Interviewer: The target is a DUF4177 domain-containing protein from Oscillatoriales.

Target sequence: MQKWEYLLAEASPYPFGDKLITIYINGKEWRQWKDKTLYELVNYLGNEGWELVAFSHNSKSDNNYLIFKRPKMTI

Starting antibody Fv: VH: EVQLVESGGGLVQPGGSLRLSCAASGFSVLTHDMHWVRQAPGKGLEWVASIFTWISDISYADSVKGRFTISADTSKNTAYLQMNSLRAEDTAVYYCARDLLGSPIDPGDTYWGQGTLVTVSS VL: DIQMTQSPSSLSASVGDRVTITCRASQSIDDDLAWYQQKPGKAPKLLIYSASSLQSGVPSRFSGSRSGTDFTLTISSLQPEDFATYYCQQYYSYPLTFGQGTKVEIK

Modelled complex:
């Protein structure tokens, strides 16, 4: 039976730009990606085997919410 | 299996240069931050430098800034530490490590090599 | 720069003892703290990440906790293989910094 693991990303951009102020992965801030683009982050996660399966933009907060999935690996 | 193997250590005179290598296997140096940490004989651990090649993010400890250069060659899956203007206080075992920042996507996935000794002495 | 003040610098203990080692951060670091074990001639080994999360393959006698900027590593019942030097490390921001180390010796 195929099992999936999921990753929730919350990405908050600067006004009038494509660079990021803050990024949270499963509720934990990933400060390394400050001042990088959402494009760079999504392609990094894709290279790490994460498939983007949902995207939601909150027009009031300007936050982006992304859900990724990856096949659950056997240890 | 993840492995990190350091090489290039040895005896060098003050003012000399040495290049350390960290050969990685089981992952790509492109997609994991790579670090050098040193330990002087009988002393604690001191972070030296880090590189995250995917986003071109490089950082140095103040004690080595301007003298040491960290780099990575993704075609050889190897990180390097070029050490110039070496001083006696740079004498230490130099460890290569992966993911010391604690990745939120794979937490606890930190790996260390076994170290290479650098001795700076007349 | 974030200073990590580790105590004690050394301790002597017997097999079966409860051992407590502390680190204090000079400023808030959230839960971005790791605990390492190092034996002579060996690389550090990760025990605890995110202040309290036990690394895979590490015995459950090891635990970590946080109170504000104070972090604690506890070994509930010391075993012969636990005689080593222990380091905390913050990874909240560069420069990455370690505590000075705690040597746990046989009594």
């Amino acid at each position: 039976m195929q099992k999936w693991e999921y990753l929730l990303a919350e990405a908050s951009p600067y006004p009038f730009g494509d660079k990021l102020i803050t990024i949270y992965i499963n509720g934990k801030e990933w400060r390394q990606w400050k001042d990088k683009t959402l494009y760079e982050l999504v392609n990094y996660l894709g290279n790490e085997g994460w498939e983007l399966v949902a995207f939601s933009h909150n027009s009031k907060s300007d936050n982006n919410y992304l859900i990724f999935k990856r096949p659950k690996m056997t240890i | 299996e993840v492995q990190l193997v350091e090489s290039g250590g040895g005896l060098v005179q003050p003012g000399g240069s040495l290049r350390l290598s960290c050969a990685a296997s089981g992952f790509s140096v492109l997609t994991h931050d790579m670090h050098w940490v040193r330990q002087a004989p009988g002393k604690g651990l001191e972070w030296v430098a880090s590189i995250f090649t995917w986003i071109s993010d490089i950082s140095y400890a103040d004690s080595v800034k301007g003298r040491f250069t960290i780099s990575a060659d993704t075609s050889k899956n190897t990180a390097y530490l070029q050490m110039n203007s070496l001083r006696a206080e740079d004498t230490a075992v130099y460890y290569c490590a992966r993911d010391l920042l604690g990745s939120p996507i794979d937490p606890g996935d930190t790996y260390w090599g076994q170290g290479t000794l650098v001795t700076v002495s007349s | 720069d974030i200073q990590m003040t580790q105590s004690p610098s050394s301790l002597s203990a017997s097999v079966g003892d409860r051992v407590t080692i502390t680190c204090r951060a000079s400023q808030s670091i959230d839960d971005d703290l790791a605990w390492y074990q190092q034996k002579p001639g060996k690389a550090p080994k990760l025990l605890i990440y995110s202040a309290s999360s036990l690394q895979s393959g590490v015995p459950s006698r090891f635990s970590g906790s946080r109170s504000g900027t104070d972090f604690t590593l506890t070994i509930s019942s010391l075993q012969p293989e636990d005689f080593a030097t222990y380091y905390c490390q913050q990874y909240y921001s560069y420069p990455l910094t370690f505590g000075q180390g705690t040597k746990v010796e046989i009594k």

Designer: Every structure and outcome here is a model prediction, not an experimental measurement.

Interviewer: Numbering each chain sequentially, take heavy-chain H32R in CDR-H1. His32 only grazes target Glu48. What is the predicted verdict for binding: a help, a hindrance, or neither?

Designer: A help. Arg32 forms a salt bridge with Glu48, probably because its longer, positively charged side chain reaches that helical acid more readily. This mutant becomes the parent sequence.

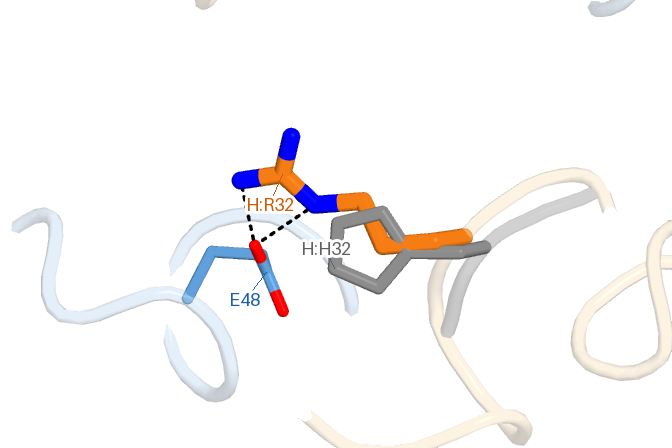
Heavy-chain H32R beside target Glu48, with the old side chain gray, the new one orange and the target's residues blue. Each close-up shows one of several predicted models, with close polar atoms joined by dashes; the text counts only contacts that most of the models share.

Interviewer: Light-chain Leu96, in CDR-L3, has no stable contact with the target. Does L96F make the modelled association less stable?

Designer: No, predicted stability is about the same. Phe96 makes no lasting contact either, so the ring seems to have nothing to engage. We keep leucine.

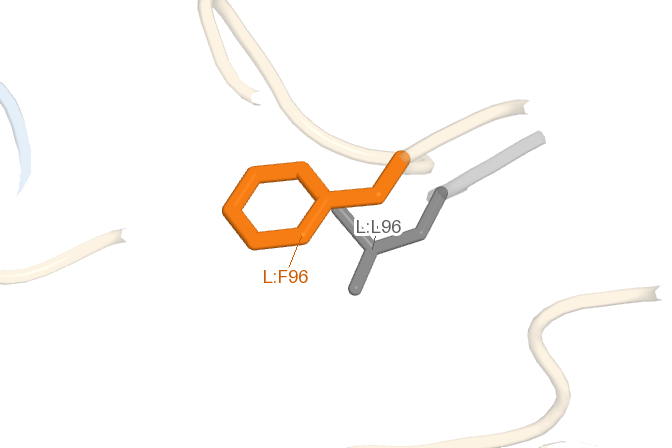
Light-chain L96F, with no target residue near enough to draw.

Interviewer: Heavy-chain Trp54, in CDR-H2, lies against target Trp33, Asn43, Tyr44 and Asn47. True or false: W54D changes predicted binding very little.

Designer: False; it deteriorates sharply. Asp54 pairs with target Lys36 but gives up the ring's packing. A salt bridge apparently cannot replace broad coverage of these helical residues, so tryptophan stays.

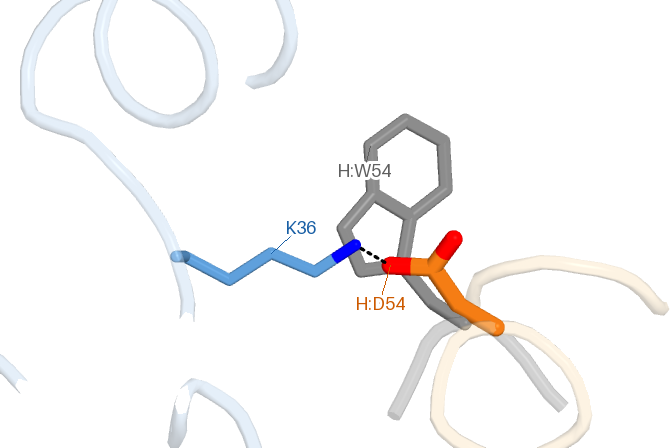
Heavy-chain W54D with target Lys36, the old binder overlaid on the new pose.

Interviewer: Consider heavy-chain D33N, F52N and I55D. Asp33 brushes target Gln32, Phe52 rests on Gln32, Trp33 and Tyr44, and Ile55 on Gln32, Trp33 and Lys36. If built, would this mutant be expected to outbind the parent sequence?

Designer: Probably not; it would fall far short. Neither asparagine holds a contact, and Asp55 keeps only Lys36, now with a salt bridge. Removing hydrophobic cover from the target's aromatics is a plausible cause, though the three effects cannot be separated.

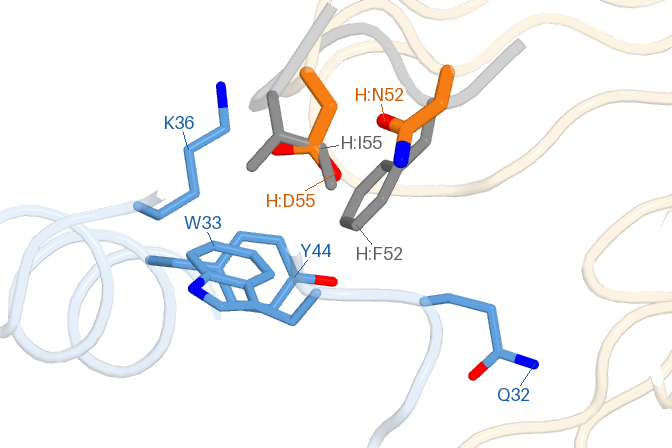
Heavy-chain I55D and F52N with target Gln32, Trp33, Lys36 and Tyr44.

Interviewer: In the heavy chain, Arg32 pairs with target Glu48, Asp33 skims Gln32, and Trp54 covers Trp33, Asn43, Tyr44 and Asn47. Say whether R32K, D33E and W54Y together hurt or help predicted binding.

Designer: Neither. Lys32 keeps the salt bridge, and Glu33 hydrogen-bonds to target Gln32. Tyr54 still meets target Trp33 and Tyr44, adding hydrogen bonds to Asn47 and the Tyr44 backbone, while heavy-chain Phe52 loses target Gln32 and Trp33. Gains and losses may cancel, and the parent sequence stands.

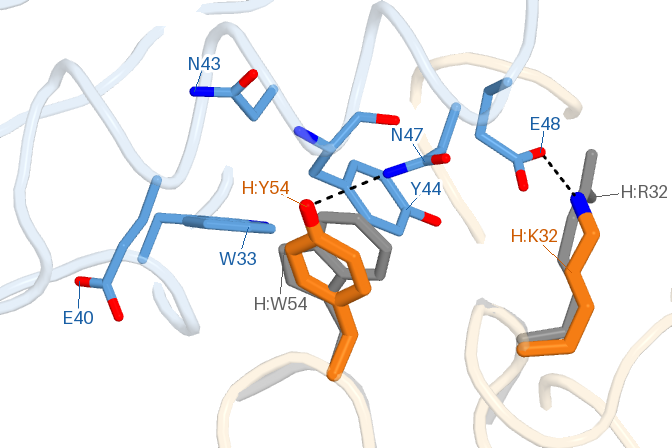
Heavy-chain W54Y and R32K with target Trp33, Glu40, Asn43, Tyr44, Asn47 and Glu48.

Interviewer: Heavy-chain Asp57, in CDR-H2, hardly reaches target Gln32. Is D57N predicted to be a help, a hindrance, or neither?

Designer: Neither, really. Asn57 hydrogen-bonds to target Lys36 and the Gln32 backbone, but such bonds may merely replace those to water. We retain aspartate.

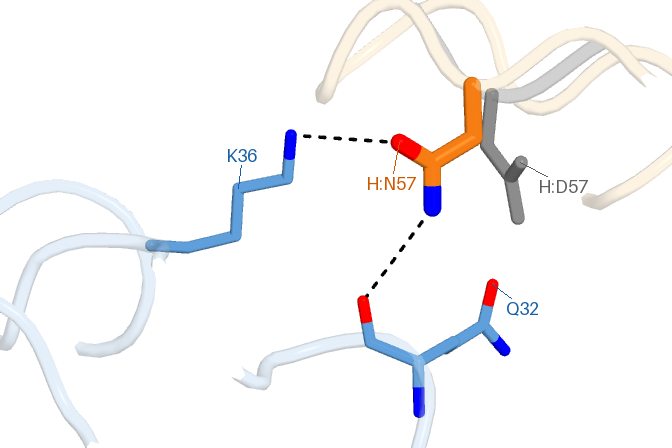
Heavy-chain D57N with target Gln32 and Lys36.

Interviewer: Heavy-chain Leu101, in CDR-H3, leans on target Gln32. Does L101G destabilize the computed complex?

Designer: No, association is predicted to become more stable. Gly101 has no steady contact itself, but heavy-chain Thr31 now packs against target Glu48 and Phe52 against target Trp30, while Ile105 loses target Leu45. Less bulk or a more flexible loop may let the neighbours settle. The parent sequence now carries H32R and L101G.

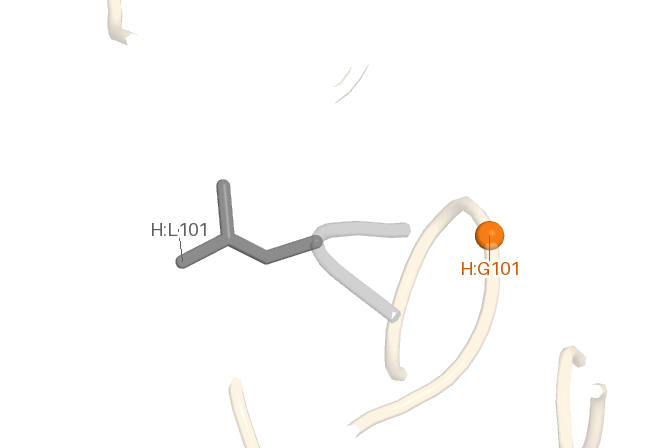
Heavy-chain L101G, the old binder overlaid on the new pose, with no target residue near enough to draw.

Interviewer: Heavy-chain Arg32 has its salt bridge to target Glu48. True or false: R32T makes little difference to modelled binding.

Designer: False; it weakens. Thr32 has no stable contact, and heavy-chain Phe52 slips off target Trp30. With the histidine and lysine results, this suggests the position favors a long, positive side chain. Arginine stays.

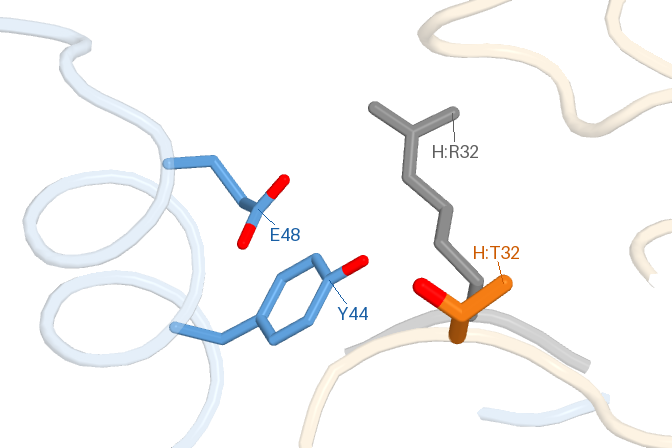
Heavy-chain R32T with target Tyr44 and Glu48.

Interviewer: Take heavy-chain D57T and P104M with light-chain Y92E. Asp57 now hydrogen-bonds to target Gln32, and Pro104 sits on Ile25, Lys28 and Trp30. Tyr92 lies along target Arg31 and bonds to it through its own backbone. Would this mutant beat the parent sequence in predicted binding?

Designer: Probably not; it falls well behind. Thr57 only brushes target Lys36, while Met104 keeps proline's partners. Glu92 forms a salt bridge with target Arg31, but light-chain Asp32 loses its own bridge to that residue. Lost tyrosine packing or lost proline rigidity could each contribute.

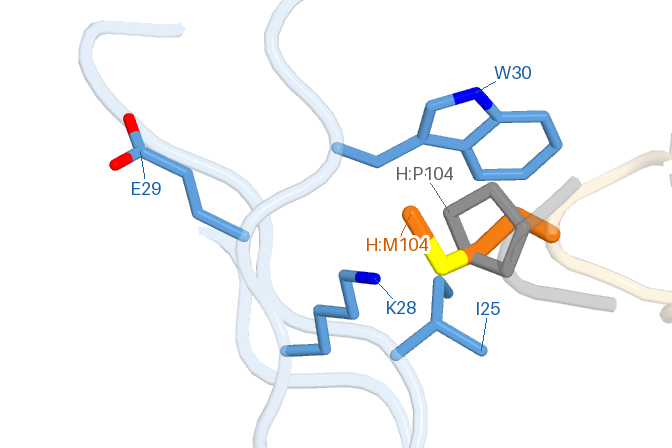
Heavy-chain P104M with target Ile25, Lys28, Glu29 and Trp30.

Interviewer: Heavy-chain Ile55 contacts target Gln32, Trp33 and Lys36, Ser103 grazes Trp30, and Asp106 pairs with Arg70 while close to the like-charged Glu48. Do I55Q, S103K and D106E hurt or help modelled binding?

Designer: They hurt badly. Gln55 stays on target Trp33 and Lys36, hydrogen-bonding to the former, Lys103 bonds to Tyr44, and Glu106 keeps Arg70. However, heavy-chain Asp33 and Asp57 lose their bonds to target Gln32, and Phe52 leaves target Trp30. The longer side chains may disturb the fit, but no single substitution can be blamed.

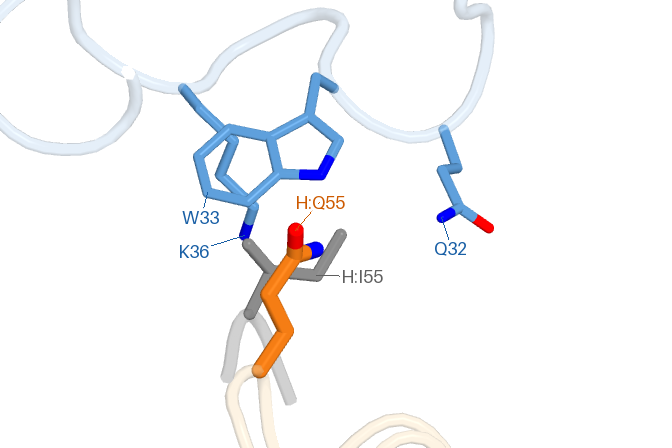
Heavy-chain I55Q with target Gln32, Trp33 and Lys36.

Interviewer: What about heavy-chain D106L alone, replacing the aspartate that pairs with target Arg70 near Glu48? Is the prediction a help, a hindrance, or neither?

Designer: Neither, really. Leu106 makes no lasting contact, and nearby contacts are both gained and lost. Relief from repulsion by Glu48 may offset the lost salt bridge. The parent sequence is unchanged.

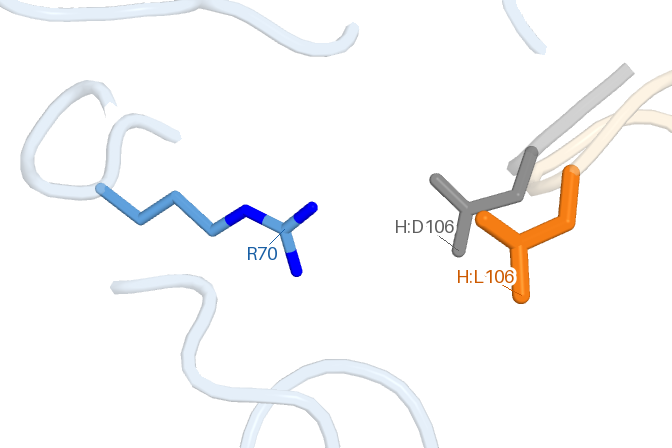
Heavy-chain D106L with target Arg70.

Interviewer: Heavy-chain Arg32 and Asp106 pair with target Glu48 and Arg70 respectively, and Trp54 spans Trp33, Asn43, Tyr44 and Asn47. Do R32K, W54Y and D106S make the predicted association less stable?

Designer: No, it is about the same. Lys32 holds Glu48, and Tyr54 covers target Trp33, Tyr44 and Asn47 while bonding to the Tyr44 backbone. Ser106 has no steady partner. Preserving the positive charge and the ring seems sufficient here, but we carry nothing forward.

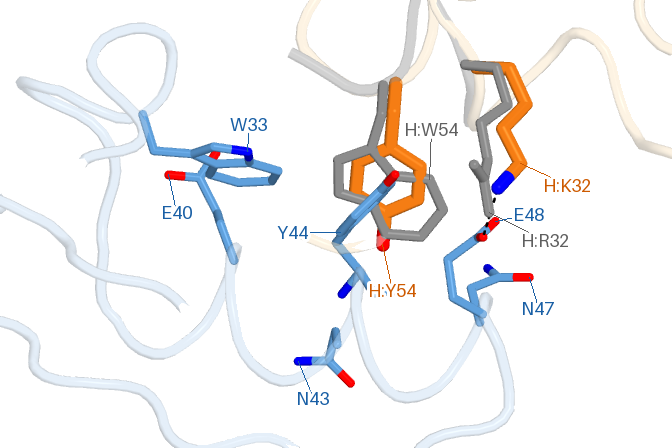
Heavy-chain W54Y and R32K with target Trp33, Glu40, Asn43, Tyr44, Asn47 and Glu48.

Interviewer: Heavy-chain Phe52 touches target Trp30, Gln32, Trp33 and Tyr44; Ile55 touches Gln32, Trp33 and Lys36; and Pro104 touches Ile25, Lys28 and Trp30. True or false: F52W, I55T and P104G barely alter predicted binding.

Designer: False; it deteriorates greatly. The model cannot place this mutant reliably, so its contacts offer no explanation. Reshaping three packing residues at once may simply spoil the fit.

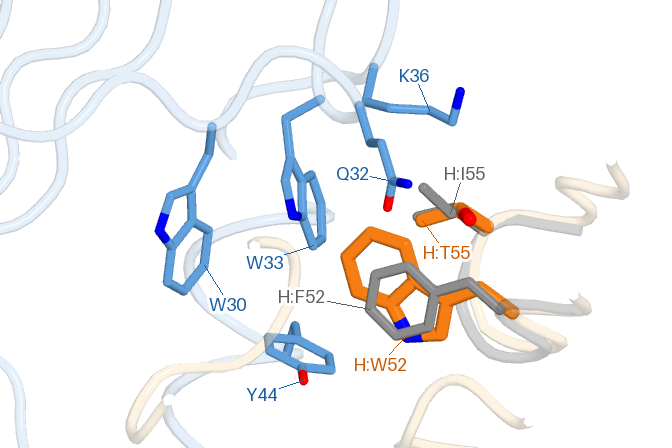
Heavy-chain F52W and I55T with target Trp30, Gln32, Trp33, Lys36 and Tyr44.

Interviewer: Heavy-chain Asp33 hydrogen-bonds to target Gln32, Trp54 lies on Trp33, Asn43, Tyr44 and Asn47, and Ile105, in CDR-H3, meets Leu7, Trp30, Tyr44 and Glu48. Would a mutant with D33E, W54Y and I105V be expected to outbind the parent sequence?

Designer: Most likely, yes. Glu33 keeps the Gln32 bond. Tyr54 packs against target Trp33 and Tyr44 and hydrogen-bonds to the backbone of Glu40 and Tyr44. Val105 nestles among target Leu7, Ile25, Trp30 and Trp50, a hydrophobic group that may suit its smaller size. Valine is never tried alone, so the credit belongs to the combination, and all three join the parent sequence.

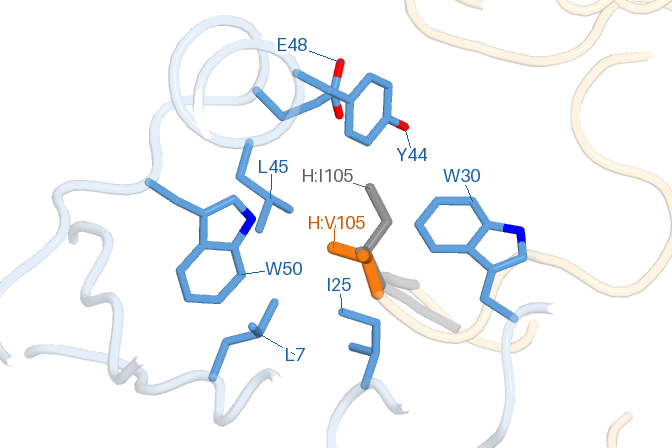
Heavy-chain I105V with target Leu7, Ile25, Trp30, Tyr44, Leu45, Glu48 and Trp50.

Interviewer: Heavy-chain Glu33 bonds to target Gln32, Tyr54 has those ring and backbone contacts, and Ser103 now rests on target Trp30. Say whether E33S, Y54P and S103G hurt or help computed binding.

Designer: They hurt a great deal, and the binder docks differently. Ser33 has no stable contact, Pro54 makes a backbone hydrogen bond to target Trp50, and Gly103 just skims target Lys28 and Glu29. Losing the ring at 54 is a likely contributor, given the aspartate result.

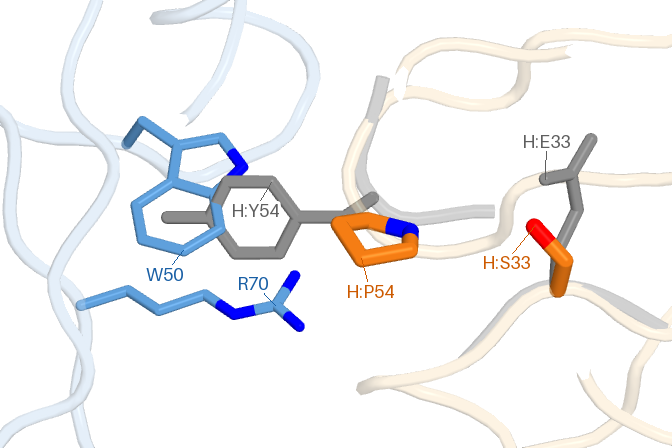
Heavy-chain Y54P and E33S with target Trp50 and Arg70, the old binder overlaid on the new pose.

Interviewer: Heavy-chain Asp57 hydrogen-bonds to target Gln32. What is the predicted verdict on D57L: a help, a hindrance, or neither?

Designer: Neither, really. Leu57 packs against Gln32, and light-chain Tyr94 supplies a hydrogen bond to it, while heavy-chain Tyr54 loses its bond to target Glu40. Position 57 appears tolerant of polar and nonpolar residues alike. Aspartate remains.

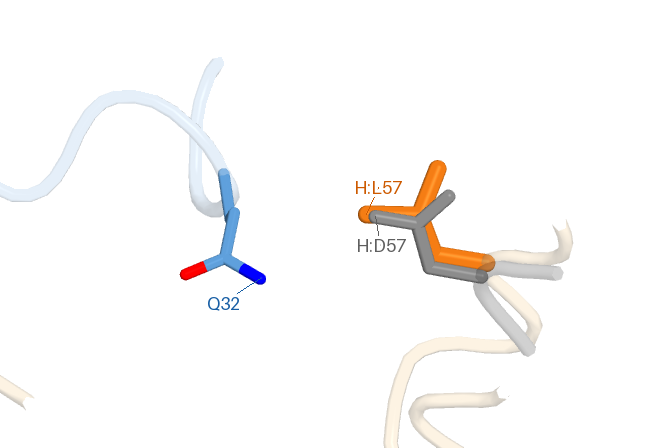
Heavy-chain D57L with target Gln32.

Interviewer: Heavy-chain Asp106 still pairs with target Arg70, close to Glu48. Does D106W make the modelled association less stable?

Designer: Yes, it does. Trp106 presses against target Tyr44 and Glu48, while heavy-chain Arg32 loses its Glu48 salt bridge and Tyr54 its bond to target Glu40. Since leucine is tolerated, the likely trouble is a bulky ring crowding out better interactions. The parent sequence stands.

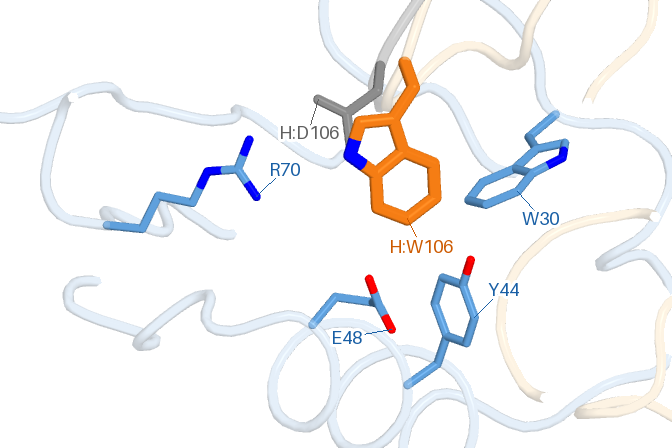
Heavy-chain D106W with target Trp30, Tyr44, Glu48 and Arg70.

Interviewer: Which design comes out best overall?

Designer: The one with heavy-chain H32R, D33E, W54Y, L101G and I105V. Its modelled interface is confident, and it is predicted to bind far better than the starting design.

Final sequence: VH: EVQLVESGGGLVQPGGSLRLSCAASGFSVLTREMHWVRQAPGKGLEWVASIFTYISDISYADSVKGRFTISADTSKNTAYLQMNSLRAEDTAVYYCARDLGGSPVDPGDTYWGQGTLVTVSS VL: DIQMTQSPSSLSASVGDRVTITCRASQSIDDDLAWYQQKPGKAPKLLIYSASSLQSGVPSRFSGSRSGTDFTLTISSLQPEDFATYYCQQYYSYPLTFGQGTKVEIK

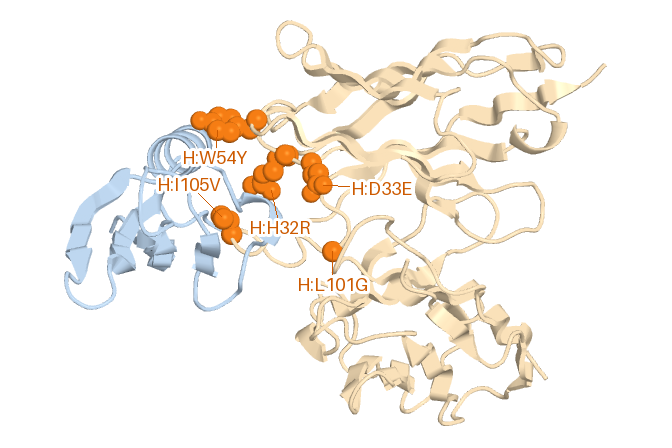
The whole final complex, target pale blue and binder pale orange, with side chains that differ from the start as orange spheres.

Interviewer: What does this target want from a binder?

Designer: The predictions favor hydrophobic cover for its aromatic residues, supported by well-placed charges. In the heavy chain, that means tryptophan or tyrosine at 54 over target Trp33 and Tyr44, and a long, positive residue at 32 for target Glu48. They favor glycine over leucine at 101 and, as part of a combination, glutamate at 33 and a compact valine at 105.

Heavy-chain Phe52, Ile55 and Pro104 look worth keeping, although they are only changed in groups. Heavy-chain Thr31 holds target Tyr44 and Glu48, light-chain Asp32 pairs with target Lys28 and Arg31, and light-chain Tyr92 lies along that arginine. Heavy-chain 57 and light-chain 96 seem more forgiving, as does heavy-chain 106 when its residue is modest in size.

The predictions argue against trading packing residues for short polar ones, even when a salt bridge results, and against bulk that disrupts the pairing of heavy-chain Arg32 with target Glu48.